# Side-chain requirements of a minibinder directed against GreA

GreA is a bacterial transcription elongation factor that helps backtracked RNA polymerase resume synthesis. The site considered here lies in its C-terminal region and combines loops, strands and the start of a helix.

Target sequence: MDRIPITKEGLEKLKEELVRLERAERPANIRAIEEARGHGDLSENAEYHAAKERQSFLDGRINELRMIIGKAEVIATDDSPSDRVVFGRTVKLYDISTEQEFQYQLLGPYESDPDKGRISVTSPLGQALIGTRVGDEVRVRTPRGVQEFEILEIR

Starting minibinder, 63 residues: SKHFSDAEYQELFKSPKYQVAEKAYLRYFLTGSAEDLEKTKAAIAKLSDKEADMVGVLLKQFQ

Predicted starting complex, target first:
């Protein structure tokens, strides 16, 4: 069984979502289906069909969350210095070609948000960064060519 | 043959359909998700045969 790396905070958010779906969203959806059926002819009822589509989505998401939570491996993170990029750390990078600095935090696949600088350890970039040290150069291929980064700082 | 000139690649990089595929790939590069990979494949499928071949040469370098 493959384990899913995640922070304590990330797992708590997923558990909260599951509780909300099971205790609020799903019962409300069941009532919406029942109310739509009370109108008689279901073939003309767009509300009934929309509610059934939402039911399928809710059931799918609930099952996915149960799977993620059941396979979750909480990776403890702390403030201790680390000489290598590992799960949970924030890495400051220098793009040699653009001469720009930027930062990414390496997190689990179900808590990443690239727009906020949170990348997955299972992503191509995350995999290239894991195990590197300050001063290392990392080469990653993109559609425009090889990008080279230097590790400036690990937090 | 899989040889394309620098000028041909500069023309590819200006193509709007290519730019959609590039953005999808760069998101996959950060997320690693199957969804983003499938979006990338779908975007590449909309390119011309020549453009897709050019992208294929670039992507083989990531294998």
């Amino acid at each position: 069984m493959d384990r899913i790396p995640i922070t304590k905070e990330g797992l708590e958010k997923l558990k909260e979502e599951l509780v909300r779906l099971e205790r609020a969203e799903r019962p409300a959806n069941i009532r919406a289906i029942e109310e739509a059926r009370g109108h008689g002819d279901l073939s003309e009822n767009a509300e009934y069909h929309a509610a059934k589509e939402r039911q399928s989505f809710l059931d799918g998401r609930i099952n996915e969350l149960r799977m993620i939570i059941g396979k979750a491996e909480v990776i403890a993170t702390d403030d201790s210095p680390s000489d290598r990029v590992v799960f949970g750390r924030t890495v400051k990078l220098y793009d040699i070609s653009t001469e720009q600095e930027f930062q990414y935090q390496l997190l689990g696949p179900y808590e990443s948000d690239p727009d906020k600088g949170r990348i997955s350890v299972t992503s191509p970039l995350g995999q290239a960064l894991i195990g590197t040290r300050v001063g290392d150069e990392v080469r990653v291929r993109t559609p425009r060519g090889v990008q080279e980064f230097e590790i400036l700082e690990i937090r | 043959s899989k040889h394309f000139s620098d000028a041909e690649y500069q023309e590819l990089f200006k193509s709007p359909k290519y730019q959609v595929a590039e953005k999808a790939y760069l998101r996959y590069f950060l997320t690693g998700s199957a969804e983003d990979l499938e979006k990338t494949k779908a975007a590449i499928a909309k390119l011309s045969d020549k453009e897709a071949d050019m992208v294929g040469v670039l992507l083989k370098q990531f294998q």

One part of the site runs from Ile119 to Leu125, with Tyr104, Pro114 and Asp115 nearby, and the other from Val140 to Gly145. Throughout, residues numbered above 100 belong to GreA and all others to the binder. Every structure and every statement about binding comes from computational prediction, not from measurement. Each mutant is made from and compared with the current lead, initially the starting design, and a mutation is carried forward only where stated.

## 1. Phe29His

Phe29, in the binder's second helix, rests against Pro124, Leu125 and Val140 of GreA and shares a backbone hydrogen bond with Leu125. According to the prediction, Phe29His probably impairs binding severely. The mutant cannot be placed reliably on the target, so its contacts are unknown. A smaller, more polar ring presumably suits this hydrophobic patch poorly.

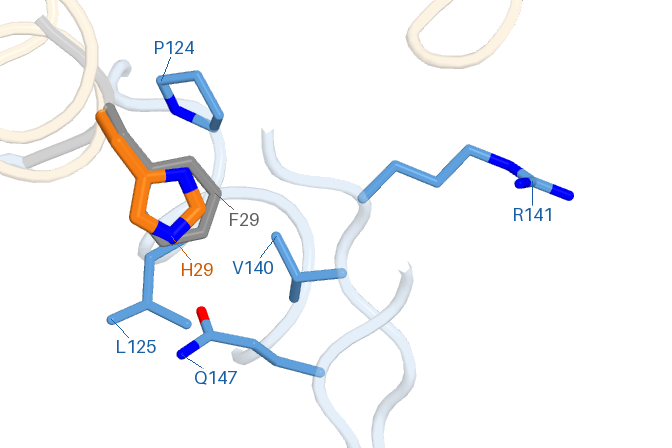
Phe29His beside Pro124, Leu125 and Val140, with the old side chain in gray, the new one in orange and target residues in blue. Throughout, dashed lines are the polar contacts of just the one model drawn; the text goes by what most predictions agree on, which may be fewer bonds.

## 2. Phe29Lys

Phe29Lys replaces the same ring, which covers Pro124, Leu125 and Val140, with a flexible, charged chain. This variant is predicted to be a weaker binder than the current lead. Again no dependable binding orientation emerges. The likely difficulty is the cost of burying a charge among nonpolar target residues.

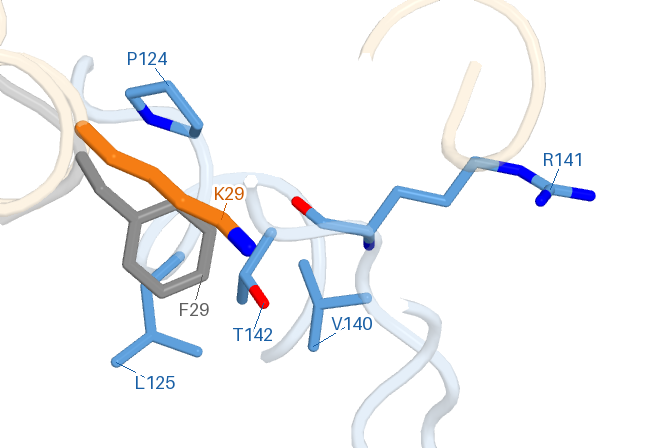
Phe29Lys, laid onto the earlier design's pose, near target Pro124, Leu125 and Val140.

## 3. Leu26Met

Leu26, in helix 2, only grazes the target's Pro143. Adding Leu26Met to the binder is expected to make binding tighter, and this mutant becomes the current lead. Met26 packs against Thr142, perhaps because its longer, unbranched chain reaches a surface that leucine cannot. Elsewhere, Tyr18 gains packing on Pro143, Arg27 a salt bridge with Asp115, and the Phe29 backbone a hydrogen bond to Ser123.

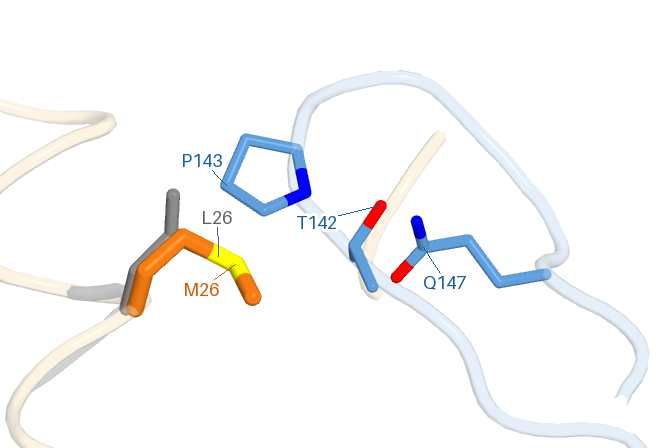
Leu26Met with target Thr142, Pro143 and Gln147.

## 4. Tyr18Asp

Tyr18, also in helix 2, lies against the target's Pro143 and hydrogen-bonds to its backbone. In the model, Tyr18Asp probably impairs binding. Asp18 makes no lasting contact with GreA, Phe13 moves from Arg144 to Pro143, and Leu59 leaves Thr142. A short carboxylate seems unable to replace the broad surface that a ring offers to proline.

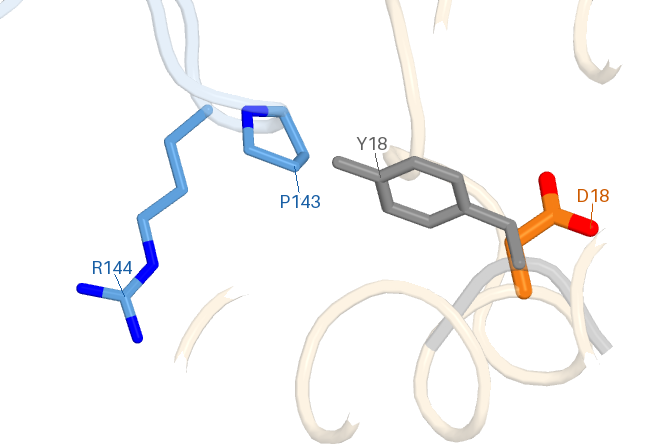
Tyr18Asp with target Pro143 and Arg144.

## 5. Gly32Gln

Gly32Gln adds a side chain in the loop after helix 2, where glycine just brushes the target's Ser123 and Pro124. The variant is computed to be a weaker binder than the current lead. Gln32 packs against both residues, but the binder shifts, separating Phe13 from Arg144 and Tyr18 from Pro143. The added bulk appears to act as a wedge, gaining local contact at the expense of the overall fit.

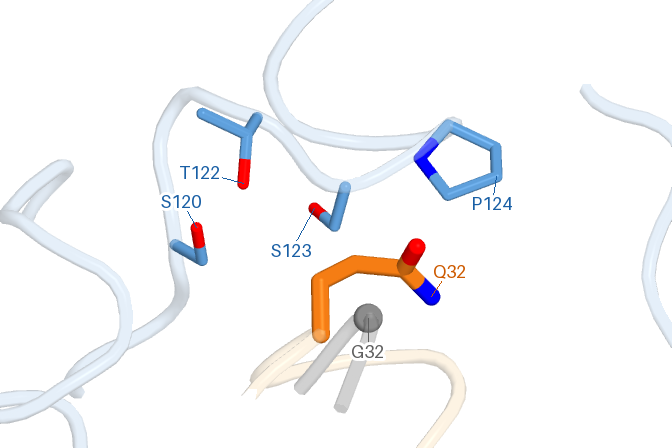
Gly32Gln with target Ser120, Thr122, Ser123 and Pro124.

## 6. Tyr18Ser

Tyr18Ser keeps a hydroxyl group, which in tyrosine bonds to the Pro143 backbone, but removes the ring that lies on that proline. Adding it should make binding weaker, according to the prediction. Ser18 has no stable target contact, and both Phe13 and Glu22 stop packing against Arg144. Serine, like aspartate, is probably too short to reach the target loop.

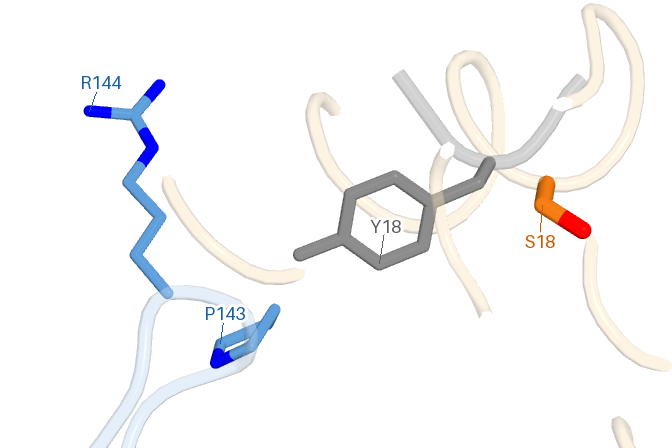
Tyr18Ser beside target Pro143 and Arg144.

## 7. Glu22Gly

Glu22 of helix 2 packs against the target's Pro143 and Arg144 and forms a salt bridge with the latter. Glu22Gly probably makes no appreciable difference to modelled binding. Those contacts disappear, as does the packing of Tyr18 on Pro143, so the contacts alone do not explain the result. One possibility is that an exposed ion pair barely repays the cost of stripping water from its charges.

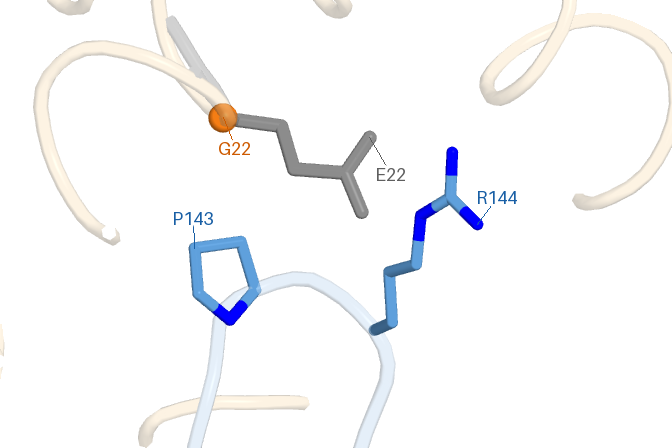
Glu22Gly with target Pro143 and Arg144.

## 8. Met54Gln

Met54, in helix 4, has no persistent contact with GreA. The Met54Gln variant is predicted to bind about as well as the current lead. Gln54 only skims Pro143, while Leu58 gains packing on Arg141 and Thr142 and Leu59 loses it on Thr142 and Pro143. The position seems peripheral, and the rearrangements may offset one another.

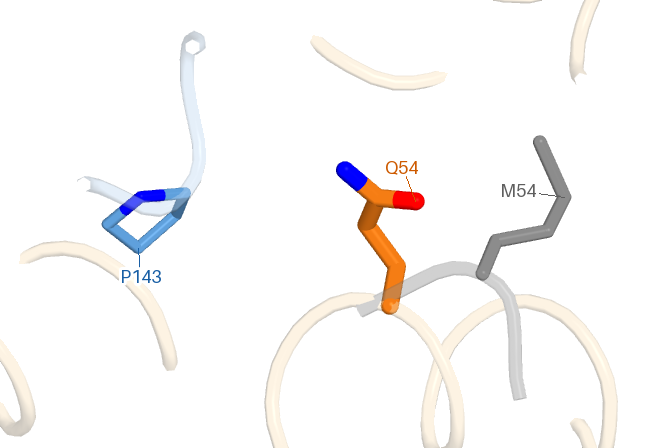
Met54Gln near target Pro143.

## 9. Leu59Phe

Leu59, in the loop after helix 4, sits against the target's Thr142 and Pro143. Adding Leu59Phe is expected to weaken binding. Phe59 retains only Pro143, Phe62 takes up contact with Thr142, and Tyr18 no longer packs on Pro143. The larger, rigid ring may fit poorly where several binder side chains converge on one proline.

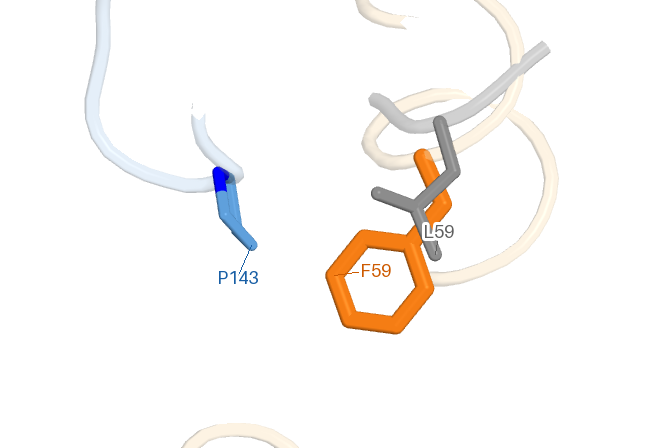
Leu59Phe near target Pro143, with the old binder laid onto the new pose.

## 10. Gly32Ile

Gly32Ile places a branched, hydrophobic side chain at the loop position that lightly touches Ser123 and Pro124. This variant is a weaker predicted binder than the current lead. Ile32 packs against both, but the binder again moves, and Phe13, Tyr18 and Glu22 lose packing on the target loop bearing Pro143 and Arg144. Since polar glutamine behaves similarly, size is the likelier cause than polarity.

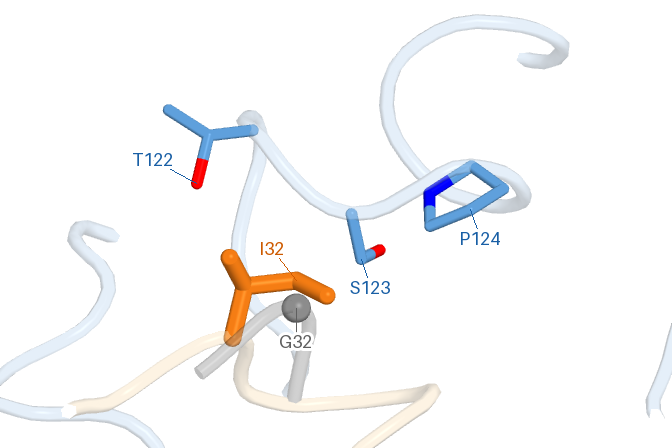
Gly32Ile with target Thr122, Ser123 and Pro124.

## 11. Leu59Ile

Leu59Ile moves the branch point of the side chain resting on Thr142 and Pro143 without changing its volume. By the computed comparison, it probably impairs binding. Ile59 does not stay in contact with GreA, and both the packing of Tyr18 on Pro143 and the salt bridge from Arg27 to Asp115 are lost. Together with the phenylalanine mutant, this suggests that leucine's shape matters beyond its hydrophobicity.

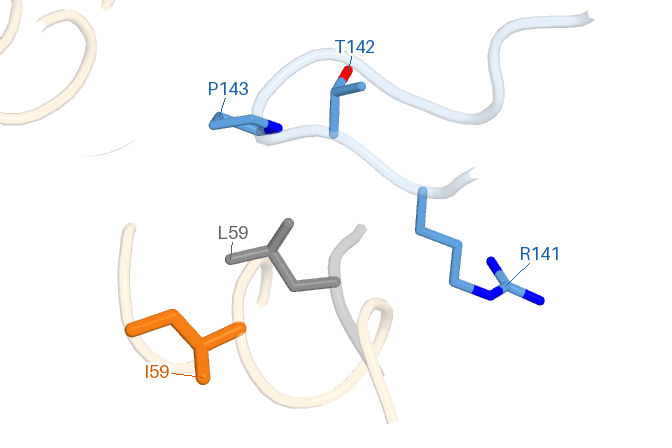
Leu59Ile with target Arg141, Thr142 and Pro143.

## 12. Met26Ile

Met26 reaches from helix 2 to the target's Thr142. The Met26Ile variant is modelled as a weaker binder than the current lead. Ile26 holds no consistent target contact, and Leu59 comes away from Thr142 and Pro143. Isoleucine, like the original leucine, is branched and shorter than methionine, which supports the inference that this position depends on reach and flexibility.

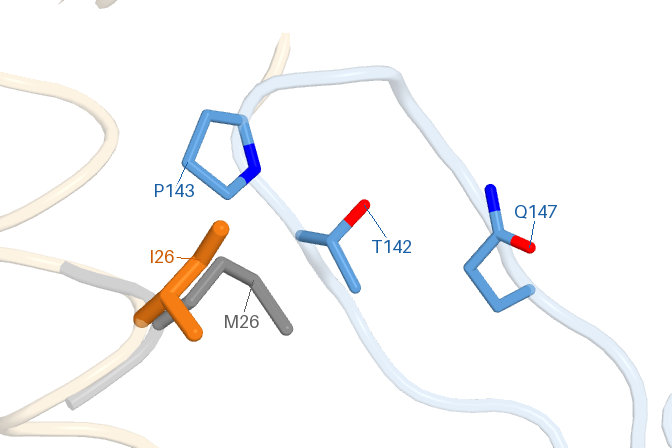
Met26Ile with target Thr142, Pro143 and Gln147.

## 13. Phe29Gln

In the current lead, Phe29 covers Pro124, Leu125 and Val140, and its backbone bonds to Ser123 and Leu125. Adding Phe29Gln should make predicted binding much weaker. Gln29 keeps the hydrogen bonds and still meets Pro124 and Val140, but no longer packs on Leu125, and Leu59 loses Thr142. So large a penalty for so modest a change in contacts suggests that hydrophobic burial is what the amide fails to supply.

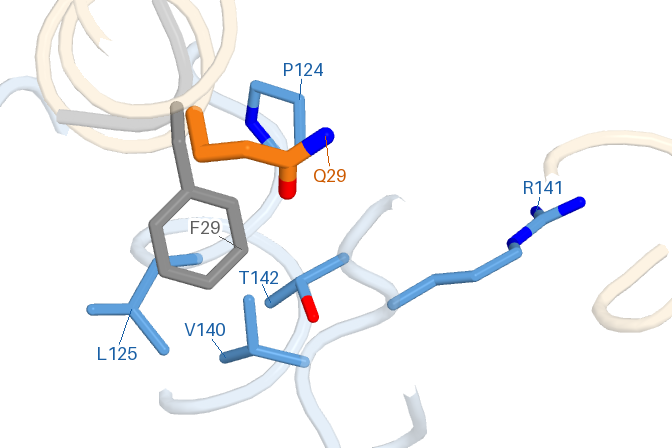
Phe29Gln with target Pro124, Leu125 and Val140.

## 14. Tyr28Met

Tyr28, in helix 2, leans on the target's Pro124. Tyr28Met probably impairs binding, as judged by the model. Met28 makes only glancing contact with the proline, and the salt bridge from Arg27 to Asp115 and the hydrogen bond from Phe29 to Ser123 both disappear. Aromatic faces pack well against proline rings, and a slender chain may be an incomplete substitute.

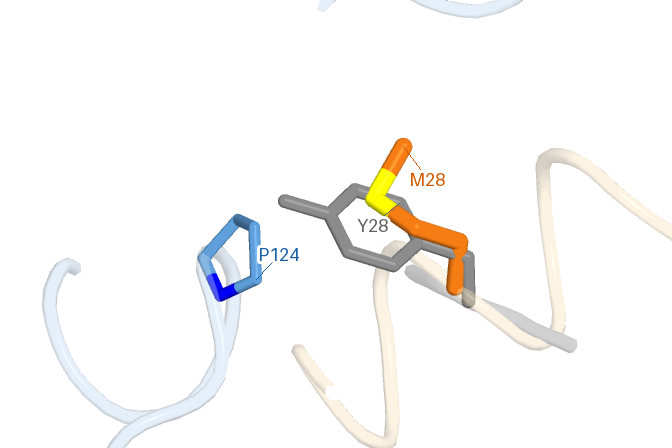
Tyr28Met beside target Pro124.

## 15. Tyr28Arg

Tyr28Arg exchanges the ring on Pro124 for a long, positively charged side chain. This variant is predicted to be a far weaker binder than the current lead. Its placement on GreA is too uncertain for contacts to be assigned. Although the guanidinium group is flat, it is strongly hydrated and plausibly a poor partner for the nonpolar proline.

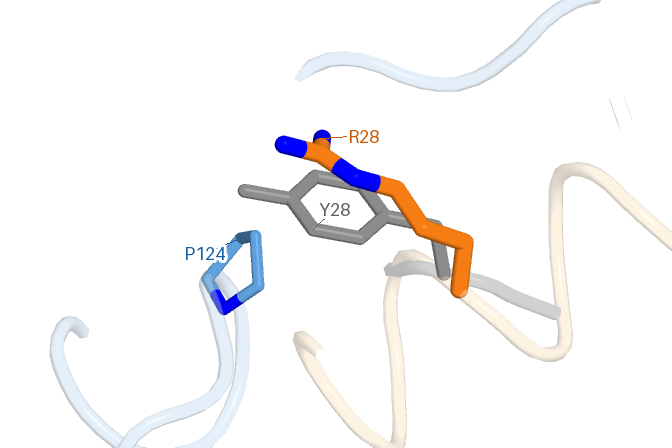
Tyr28Arg beside target Pro124.

## 16. Phe13His

Phe13, in helix 1, lies against the target's Arg144. Adding Phe13His is expected to leave binding essentially unchanged. His13 makes no sustained contact, while Tyr25 and Phe29 both gain packing on Thr142. Either the contact with Arg144 contributes little or these gains compensate. The contrast with Phe29His shows how much the effect of a substitution depends on its surroundings.

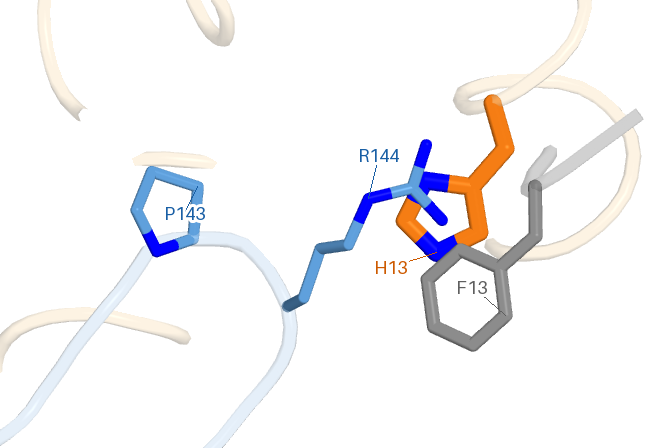
Phe13His with target Pro143 and Arg144.

## 17. Tyr18Phe

Tyr18Phe removes the hydroxyl that bonds to the Pro143 backbone and keeps the ring that lies on this residue. It probably improves modelled binding, and it joins Leu26Met in the current lead. Phe18 packs against both Pro143 and Arg144, and Leu58 gains contact with Gly145. Taken with the aspartate and serine mutants, this points to the ring as the useful feature, perhaps settling more closely once no hydrogen bond constrains it.

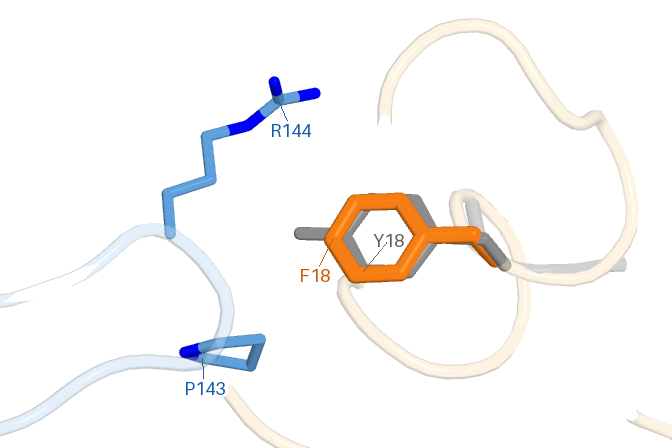
Tyr18Phe with target Pro143 and Arg144.

## 18. Lys60Pro

Lys60, in the binder's C-terminal loop, has no regular partner on GreA. The Lys60Pro variant is predicted to be a stronger binder than the current lead and replaces it. Pro60 packs against Arg141, which Phe62 relinquishes, and the Leu58 backbone gains a hydrogen bond to that arginine. Proline restricts backbone rotation, so it may hold the loop in a shape suited to these contacts.

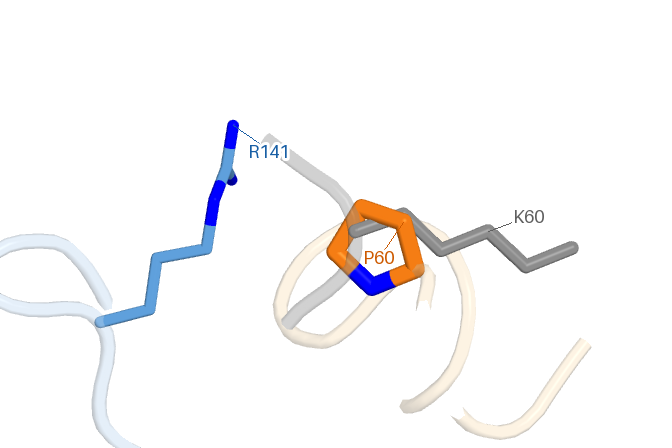
Lys60Pro beside target Arg141.

## 19. Tyr28Ser

Tyr28Ser shrinks the aromatic side chain on Pro124 to a small polar one. Adding it should make binding much weaker, by the prediction. Ser28 scarcely reaches the proline, and Leu58 loses its hydrogen bond to Arg141, although Tyr25 gains one to that residue's backbone. As with methionine and arginine, the loss of aromatic cover over Pro124 is the likely cause.

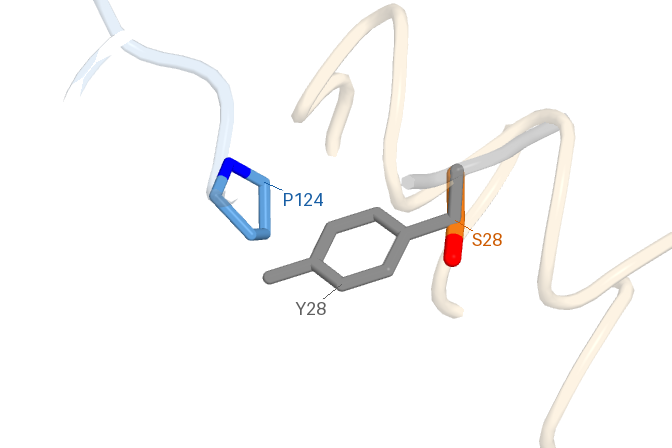
Tyr28Ser beside target Pro124.

## The final design and the preferences of the site

The best design of the series carries Leu26Met, Tyr18Phe and Lys60Pro. It is predicted to bind far better than the starting design, and its interface is modelled with confidence.

Final sequence: SKHFSDAEYQELFKSPKFQVAEKAYMRYFLTGSAEDLEKTKAAIAKLSDKEADMVGVLLPQFQ

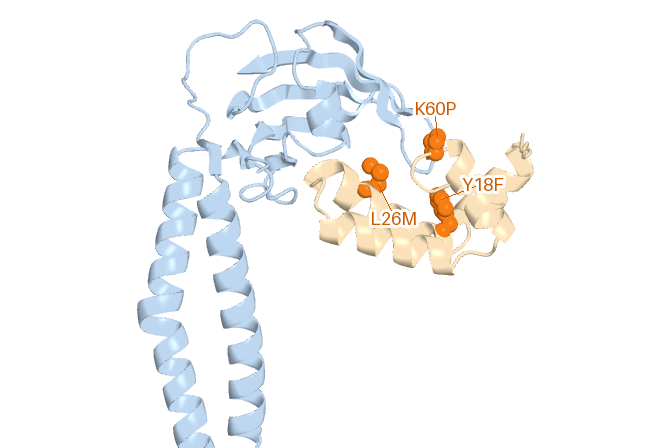
The final complex, with GreA in pale blue, the binder in pale orange and the side chains of Phe18, Met26 and Pro60 as orange spheres.

The predictions favor an interface carried mainly by nonpolar side chains of helix 2. The most sensitive positions tested are Phe29, on the target's Pro124, Leu125 and Val140, and Tyr28, on Pro124, and both appear to need a large aromatic ring. Beside them, Leu30 packs against Tyr104, Pro114 and Ile119 and bonds through its backbone to Ser120 and Ser123, although no mutant tests its importance.

Around the target's Pro143, the models prefer phenylalanine at binder position 18, leucine at 59 and flexible methionine at 26, which rests on Pro143 itself in the final complex. Proline is preferred to lysine at 60, against Arg141. Positions 13, 22 and 54 tolerate the single replacement tried at each, even at the cost of the salt bridge to Arg144.

The predictions disfavor polar or charged replacements at 29, loss of the ring at 18 or 28, isoleucine at 26 or 59, and phenylalanine at 59. They also favor keeping glycine at 32, where the larger side chains tried add local contact but displace the binder.